The starting design is an antibody Fv set against a ribosome-associated protein from Betaproteobacteria. All structures and binding outcomes here come from a structure prediction model, and none is measured.

Target: MSIVIEVRGDHIQLDQALKTTGLCHSGGFAHAEIEAGRVEVDGSVELRKRAKLRPGQRIAYGGETIELVAPKAS

Starting design: VH: QVQLVQSGAEVKKPGSSVKVSCKASGGSGKYDVASWVRQAPGQGLEYLGWIVINFNAYKYNEKFKGRVTITADKSTSTAYMELSSLRSEDTAVYYCARTFSDDYYYFDFEYWGQGTMVTVSS VL: DVVMTQSPLSLPVTLGQPASISCRSSQSLVGYDGDNLLYWFQQRPGQSPRRLIYKASNRASGVPDRFSGSGSGTDFTLKISRVEAEDVGVYYCMQSVRSQFTFGQGTKLEIK

Predicted complex (target, then binder):
Amino acid sequence: MSIVIEVRGDHIQLDQALKTTGLCHSGGFAHAEIEAGRVEVDGSVELRKRAKLRPGQRIAYGGETIELVAPKAS
Amino acid sequence: QVQLVQSGAEVKKPGSSVKVSCKASGGSGKYDVASWVRQAPGQGLEYLGWIVINFNAYKYNEKFKGRVTITADKSTSTAYMELSSLRSEDTAVYYCARTFSDDYYYFDFEYWGQGTMVTVSS
Amino acid sequence: DVVMTQSPLSLPVTLGQPASISCRSSQSLVGYDGDNLLYWFQQRPGQSPRRLIYKASNRASGVPDRFSGSGSGTDFTLKISRVEAEDVGVYYCMQSVRSQFTFGQGTKLEIK
């Protein structure tokens, strides 16, 4: 199973997604991993540390996948 | 001191669902991670999934293939685990474990609830 | 995917003597920051599990110093220097690599 983030609001930044899932322990570490080309978004390497990501997109890093989804109705 | 209190024991019929709660008191931090583990009678521990409550980030054990749903209510510091399409082999004690952190979160299973017995029988 | 194997599964021990429990993983448990993502839990009869050791060698708060953890990579050990009556229970190792947790089978410690 993939990690899932319910995106609150308009978007989530790539560095924030890596941090909030615990895949990266700090923002600085996340930036270094992104700049090193170790992070993919929708199957392509993403180098922009603060790329705005939206529901429907997928992040791949470190053998993990993060699926971004819209919040469920309560 | 951190205390985790889970909802009470339940007896369920096959095919139904159960929702177990886990309320924390005394815990604080930017990251609040709730994990769910079960233990069938006489058996070992089996992981179900986790949620980072403040960020609604979660992951489920693939073994359960959509039967498990983990949610949370941040305002009451309560995590929930719902297991659907219950079978007799789902009879177990269900535990929550929580970790609280300010810097970044750890999957450390720092505090454990008292357990909730769920019995599935016809 | 990560298989955790404990040995022995049953451990009868004389009061006051040392005990040793082995846990082996099918993959390295070293995280990207160098920590060994290996944990030990104690479950006394009729009770919830409690954390004994986190990150291979760190004793949790309130755990007596007769408990110690060691090892790295794929091989880990929990030691009890002098077994006491309250140490009866089942001991589990657990890994948390890639946020996908697996437990060892458990080791039942008994006083013989």

Binder residues are marked HC (heavy chain) or LC (light chain), and unmarked residues are the target's. Numbering runs sequentially along each chain.

CDR-H2 lies alongside a target strand, where HC N56 and HC Y58 form backbone hydrogen bonds with E6 and V4. HC W50 and HC K59 rest against I3, the lysine also forming a salt bridge with E64. HC F55 meets T20, HC Y105 covers T20 through G22, and HC Y104 touches H25. LC Y32 lies against H25 and F29, and LC R98 against E64.

Each trial modifies the parent, the best design so far, and its substitutions carry forward only if it improves on that parent.

## Trial 1

Is the variant with HC W50M and LC Y32Q a stronger predicted binder?

Prediction: No, it binds about as well.

Methionine gives up the tryptophan's contact with I3. Glutamine stays against H25 and F29 and adds hydrogen bonds to the L23 and H25 backbone. Elsewhere, HC K59 trades its salt bridge for a hydrogen bond to T21, so gains and losses may cancel.

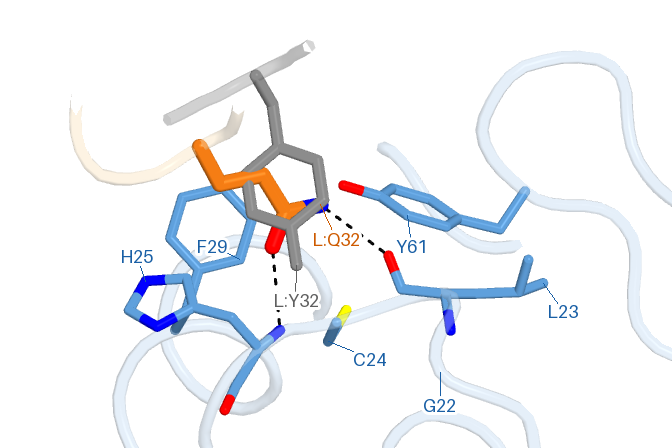
LC Y32Q near L23, H25 and F29, with the old side chain gray, the new one orange and target residues blue. Throughout, dashed lines are the polar contacts of just the one model drawn; the description keeps to bonds found in a majority of the models.

## Trial 2

Which bin fits LC R98N with LC S99Y: predicted stronger binder, weaker binder, or no change?

Prediction: Weaker binder.

The tyrosine reaches I3, L23 and E64 and bonds to the G22 and L23 backbone, much more than serine manages. However, the short asparagine only grazes E64, and LC Y32 leaves H25. Removing a positive charge beside a glutamate may outweigh the added contacts.

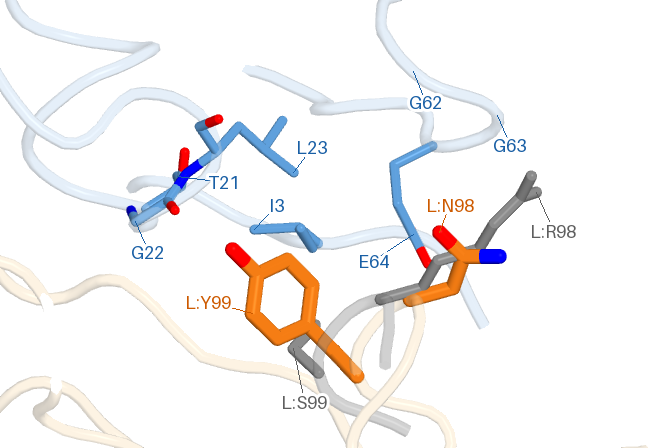
LC S99Y and LC R98N near I3, G22, L23 and E64.

## Trial 3

Could you tell me whether HC N54Q, HC F55I and LC Y32R improve predicted affinity?

Prediction: No, affinity drops sharply.

Isoleucine still meets T20, though without an aromatic face, and the longer glutamine just reaches R8. Arginine exchanges the tyrosine's contacts with H25 and F29 for packing and a hydrogen bond at L23. Any of the three could be responsible.

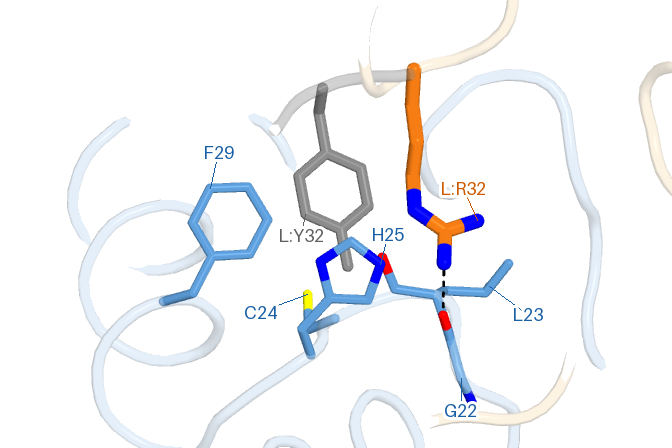
LC Y32R near L23, H25 and F29.

## Trial 4

Is the variant with HC K30D, HC W50N and LC R98Y expected to bind more strongly?

Prediction: No, it is a far weaker binder.

The complex cannot be placed reliably, so its contacts are unknown. Aspartate should in principle relieve repulsion from K19, but the other substitutions remove a large ring from I3 and a positive charge from beside E64, which may cost more.

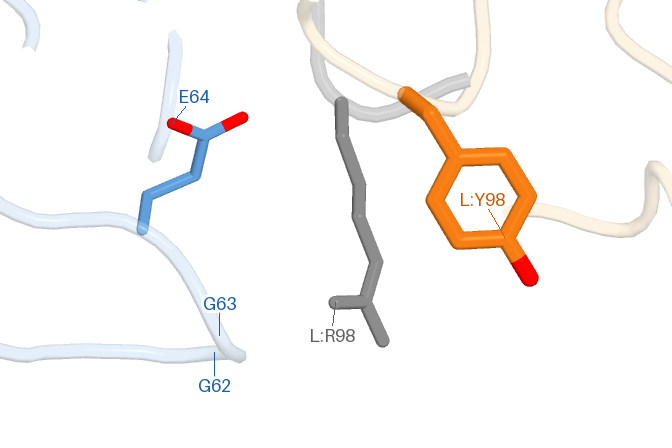
LC R98Y, laid onto the parent's pose, near G62, G63 and E64.

## Trial 5

Where do HC Y31D, HC V52L and HC Y104T together belong: predicted stronger, weaker, or unchanged?

Prediction: Weaker binder.

Aspartate loses the tyrosine's faint contact with K19, leucine gains T21, and threonine keeps H25. Meanwhile HC Y105 loses its hydrogen bonds to the backbone of T20 through G22, suggesting that CDR-H3 sits less well against the end of this helix.

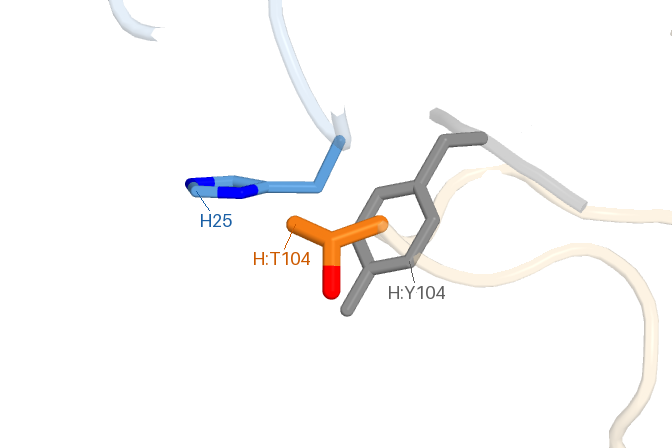
HC Y104T beside H25.

## Trial 6

Do HC N56Y, HC K59Y and LC R98T improve the computed affinity?

Prediction: No, affinity is steady.

HC Y56 keeps the backbone bond to E6 while its side chain moves from E6 to R8. HC Y59 spreads over M1, S2 and I3 but cannot form the salt bridge with E64, which threonine hardly reaches. Broader packing may offset the lost charge attraction.

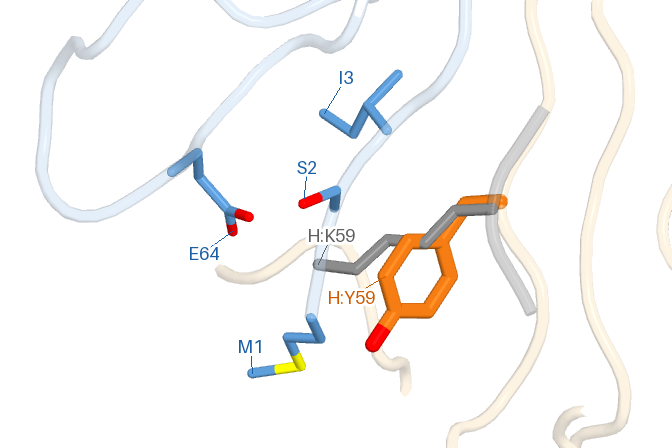
HC K59Y near M1, S2, I3 and E64.

## Trial 7

Is the variant with HC N54Q and HC F55Q a stronger predicted binder?

Prediction: No, it is much weaker.

HC Q54 again brushes R8, and HC Q55 takes the ring's place on T20, so the contacts explain little. Like trial 3, this both lengthens HC N54 and removes HC F55. Either loop shape or aromatic packing could matter, and these trials cannot separate them.

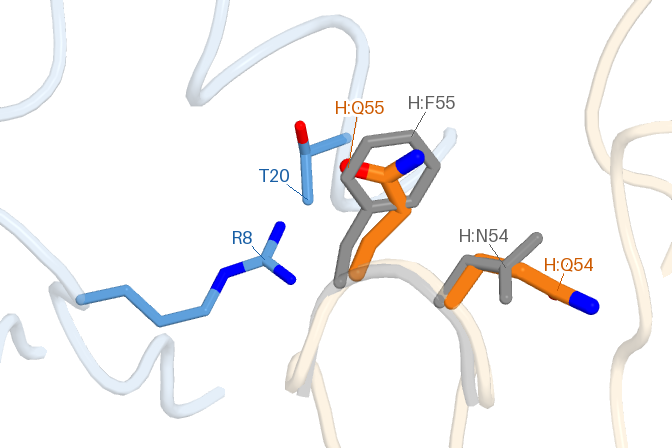
HC F55Q and HC N54Q near R8 and T20.

## Trial 8

How would you sort HC K30R with HC N56G: predicted stronger, weaker, or no change?

Prediction: Weaker binder.

Arginine avoids the lysine's close approach to K19 but finds no lasting partner. Glycine preserves the backbone bond to E6 while giving up the asparagine's side-chain hydrogen bond and packing there. LC Y32 also slips off H25, and either loss may contribute.

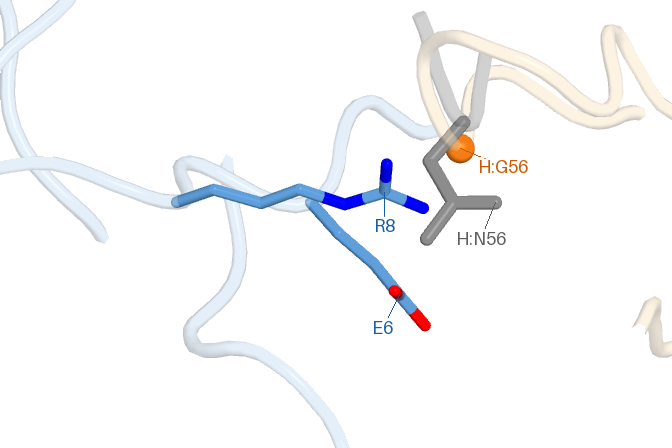
HC N56G near E6 and R8.

## Trial 9

Could you tell me whether HC Y105F with HC F109L improves modelled affinity?

Prediction: Yes, affinity improves, and this becomes the parent.

Phenylalanine still covers T20 through G22 without the tyrosine's hydrogen bonds, suggesting that the ring suffices here. HC position 109 stays off the target before and after. Elsewhere HC F107 gains G22, and LC S99 bonds to E64 as LC R98 eases away. Either substitution could drive this resettling.

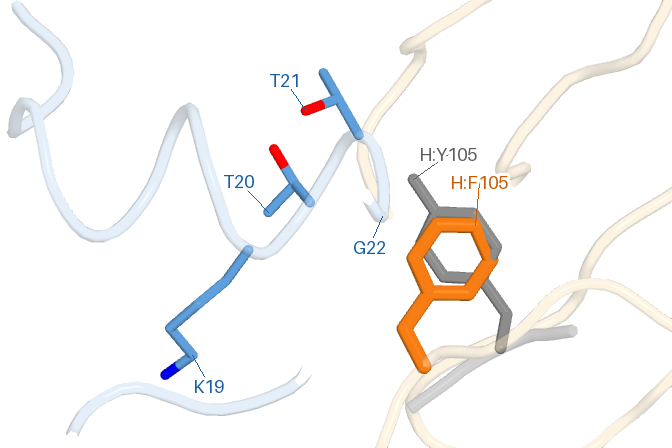
HC Y105F near T20, T21 and G22.

## Trial 10

Is the variant with HC W50S, HC V52I and HC F105Y expected to be a stronger binder?

Prediction: No, it is far weaker.

No dependable binding arrangement emerges. Tyrosine at HC position 105 is tolerated in the starting design, and isoleucine only modestly enlarges a valine that skims T20. The likeliest cause is therefore the small, polar serine replacing a tryptophan that covers I3 and T21.

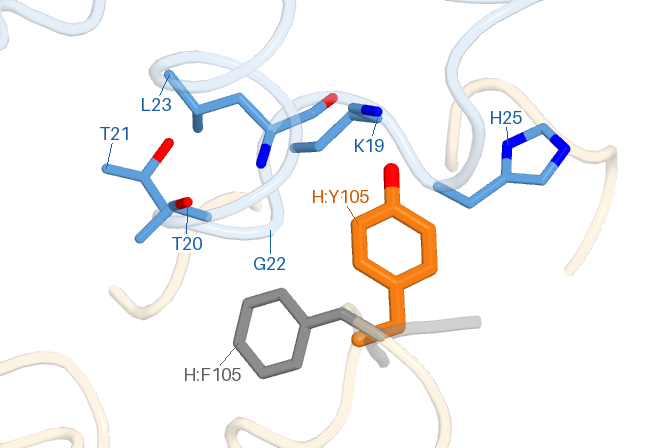
HC F105Y near T20, T21, G22 and H25.

## Trial 11

Which bin takes HC N56F, HC K59W and LC R98K: predicted stronger, weaker, or no change?

Prediction: No change.

Phenylalanine leans on R8 and retains only the backbone bond to E6. Tryptophan forfeits the E64 salt bridge and merely skims M1 through I3. The new lysine bonds to the G62 backbone, and LC S99 gains contacts with I3 and E64, perhaps compensating.

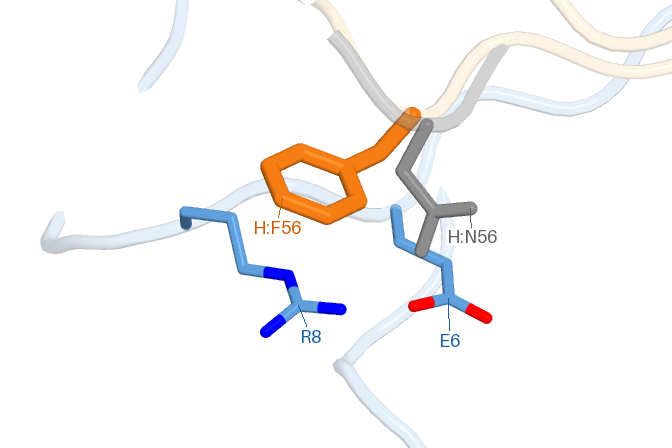
HC N56F near E6 and R8.

## Trial 12

Do HC Y104H, HC E110K and LC Y32S raise the predicted affinity?

Prediction: Yes, affinity improves, and all three carry forward.

Histidine keeps the contact with H25 and serine the one with F29, so neither site appears to need a bulky tyrosine. The charge reversal at HC position 110 has no steady target partner. These unchanged contacts do not explain the gain.

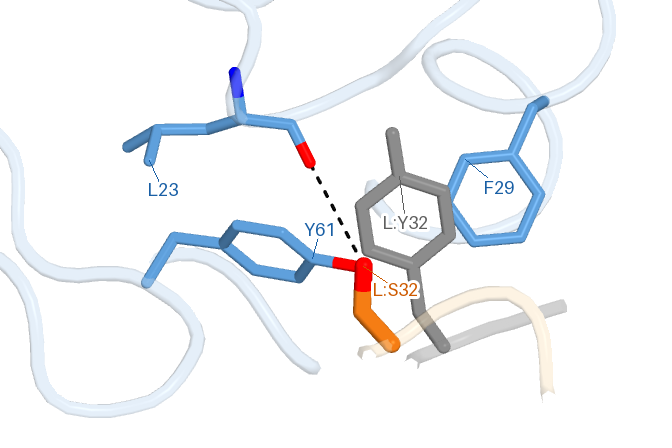
LC Y32S near L23, F29 and Y61, with the old binder laid onto the new pose.

## Trial 13

Is the variant with HC N56G, HC S101V and LC F101L a stronger predicted binder?

Prediction: Yes, stronger, and it becomes the parent.

Glycine keeps the backbone bond to E6, and unlike in trial 8, the asparagine it replaces has only packing to lose. Neither HC V101 nor LC L101 holds the target, but they may reshape their loops. HC F105 now bonds to H25 through its backbone while leaving T21, HC Y106 replaces HC H104 against H25, and LC R98 bonds to the G63 backbone.

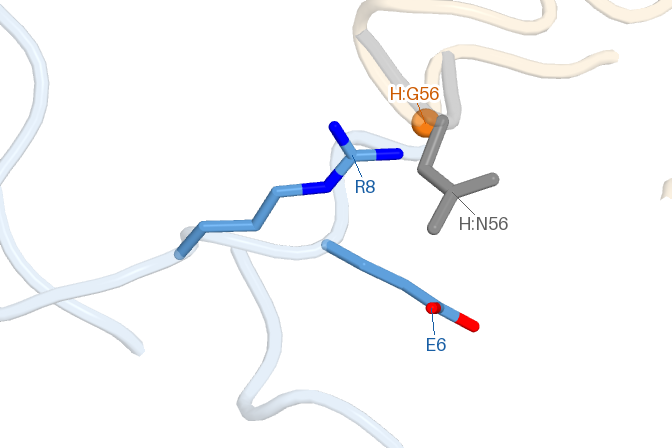
HC N56G beside E6 and R8.

## Trial 14

Where does HC V33I with HC H104Y belong: predicted stronger, weaker, or unchanged?

Prediction: No change.

Isoleucine, like valine, makes no lasting target contact. Tyrosine presses against H25 where histidine only brushes it, but HC Y106 leaves H25 and HC F105 loses a hydrogen bond there while regaining T21. Neighbouring residues seem to compete for the same histidine.

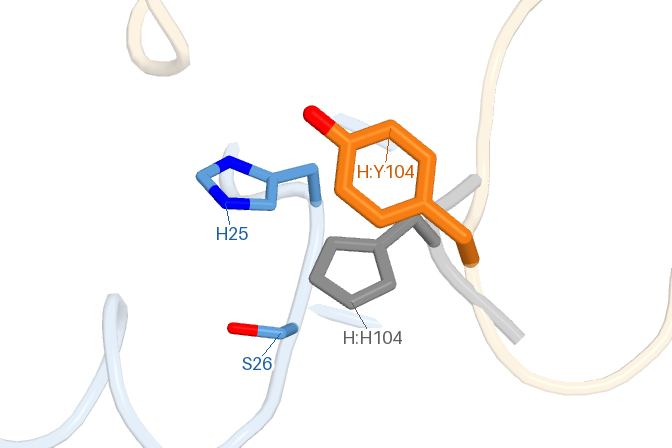
HC H104Y near H25 and S26.

## Trial 15

Could you say whether LC D33T, LC R98K and LC S99N improve computed affinity?

Prediction: No, affinity falls steeply.

Threonine gains packing on H25, but lysine swaps the arginine's E64 salt bridge and G63 hydrogen bond for a bond to G62. Asparagine turns to the T21 backbone, abandoning the serine's packing on I3 and bonds to E64. Losing both CDR-L3 links to E64 is a plausible cause.

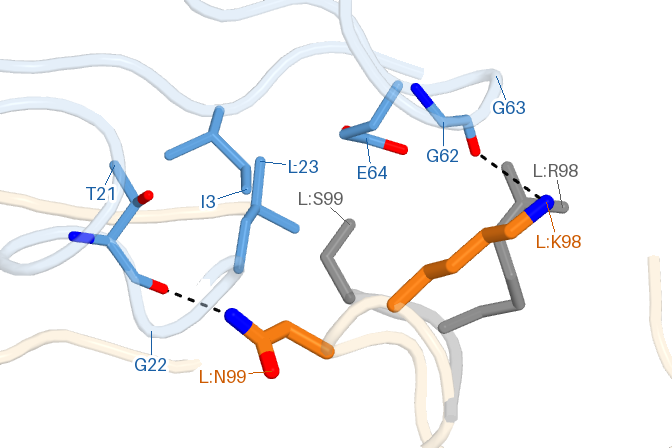
LC S99N and LC R98K near I3, T21, G62 and E64.

## Trial 16

Is the variant with HC G56A and LC R98K expected to bind more strongly?

Prediction: No, it binds about as well.

Alanine preserves the backbone bond to E6. Lysine again trades G63 and E64 for G62, this time with LC S99 intact. That points to the other substitutions in trial 15, most plausibly LC S99N, as the source of that drop.

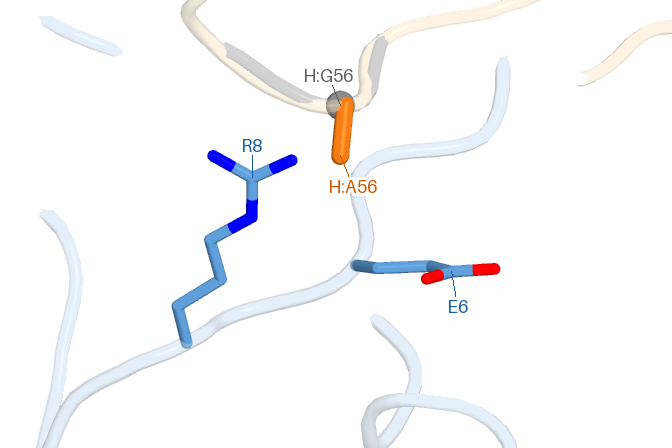
HC G56A near E6 and R8.

## Trial 17

How would you sort HC Y58D, HC F105I and HC F107V together: predicted stronger, weaker, or no change?

Prediction: A far weaker binder.

The modelled complex is too uncertain to read. In the parent, HC Y58 covers M1, V4 and E6, HC F105 covers G22, and HC F107 covers T21. Removing these rings probably strips away much of the packing, and aspartate may also repel E6.

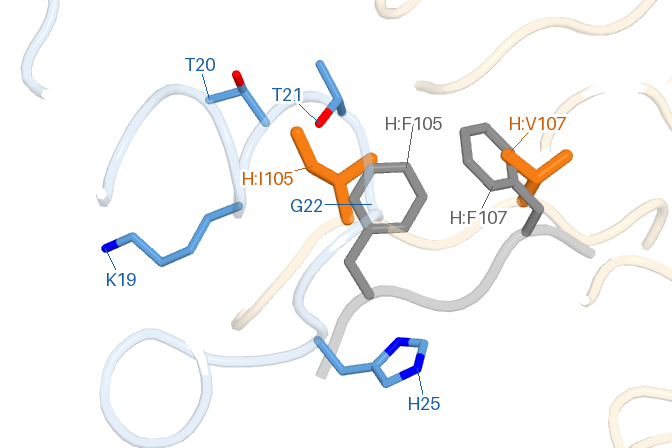
HC F105I and HC F107V, laid onto the parent's pose, near T21, G22 and H25.

## Trial 18

Does HC A57V with HC H104Y improve the predicted affinity?

Prediction: No, affinity holds steady.

Valine fills out against I5, T20 and T21, which alanine scarcely reaches, and tyrosine again settles on H25. HC F105 and LC S32 gain contacts too. Why this fuller interface brings no clear benefit is not evident from the contacts.

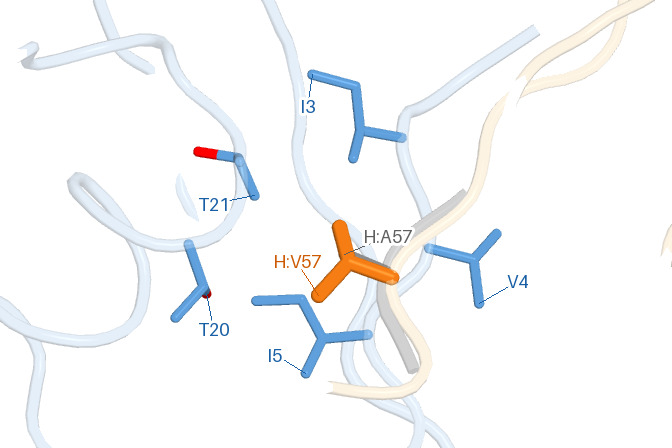
HC A57V near I5, T20 and T21.

## What this target wants

The best design comes from trial 13 and is predicted to bind far better than the start, with a confidently modelled interface. It carries HC N56G, HC S101V, HC Y104H, HC Y105F, HC F109L, HC E110K, LC Y32S and LC F101L.

Final design: VH: QVQLVQSGAEVKKPGSSVKVSCKASGGSGKYDVASWVRQAPGQGLEYLGWIVINFGAYKYNEKFKGRVTITADKSTSTAYMELSSLRSEDTAVYYCARTFVDDHFYFDLKYWGQGTMVTVSS VL: DVVMTQSPLSLPVTLGQPASISCRSSQSLVGSDGDNLLYWFQQRPGQSPRRLIYKASNRASGVPDRFSGSGSGTDFTLKISRVEAEDVGVYYCMQSVRSQLTFGQGTKLEIK

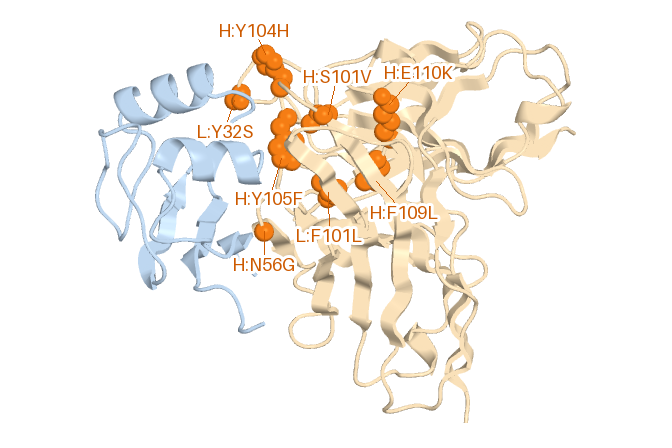
The final complex, with the target pale blue, the binder pale orange and side chains that differ from the start as orange spheres.

The predictions favor backbone pairing with the target strand at V4 and E6, supplied by HC Y58 and HC G56. The bond to E6 survives every side chain tried at HC position 56. Around that pairing they favor aromatic cover: HC W50 on I3 and T21, HC Y31 and HC F55 on T20, HC Y58 along the strand, and HC F105, HC Y106 and HC F107 on G22, H25 and T21.

At E64 they favor a small hydrogen-bonding residue, LC S99, with arginine or lysine beside it at LC position 98. Smaller polar side chains suffice at HC position 104 and LC position 32. Every improvement also includes a CDR-H3 substitution away from the target, so positions that may shape this loop are worth exploring.

The predictions disfavor variants that put small polar residues at HC position 50, alter HC N54 and HC F55 together, enlarge LC S99, or strip the rings from HC positions 58, 105 and 107. Because the substitutions always come in groups, each single-position preference remains an inference.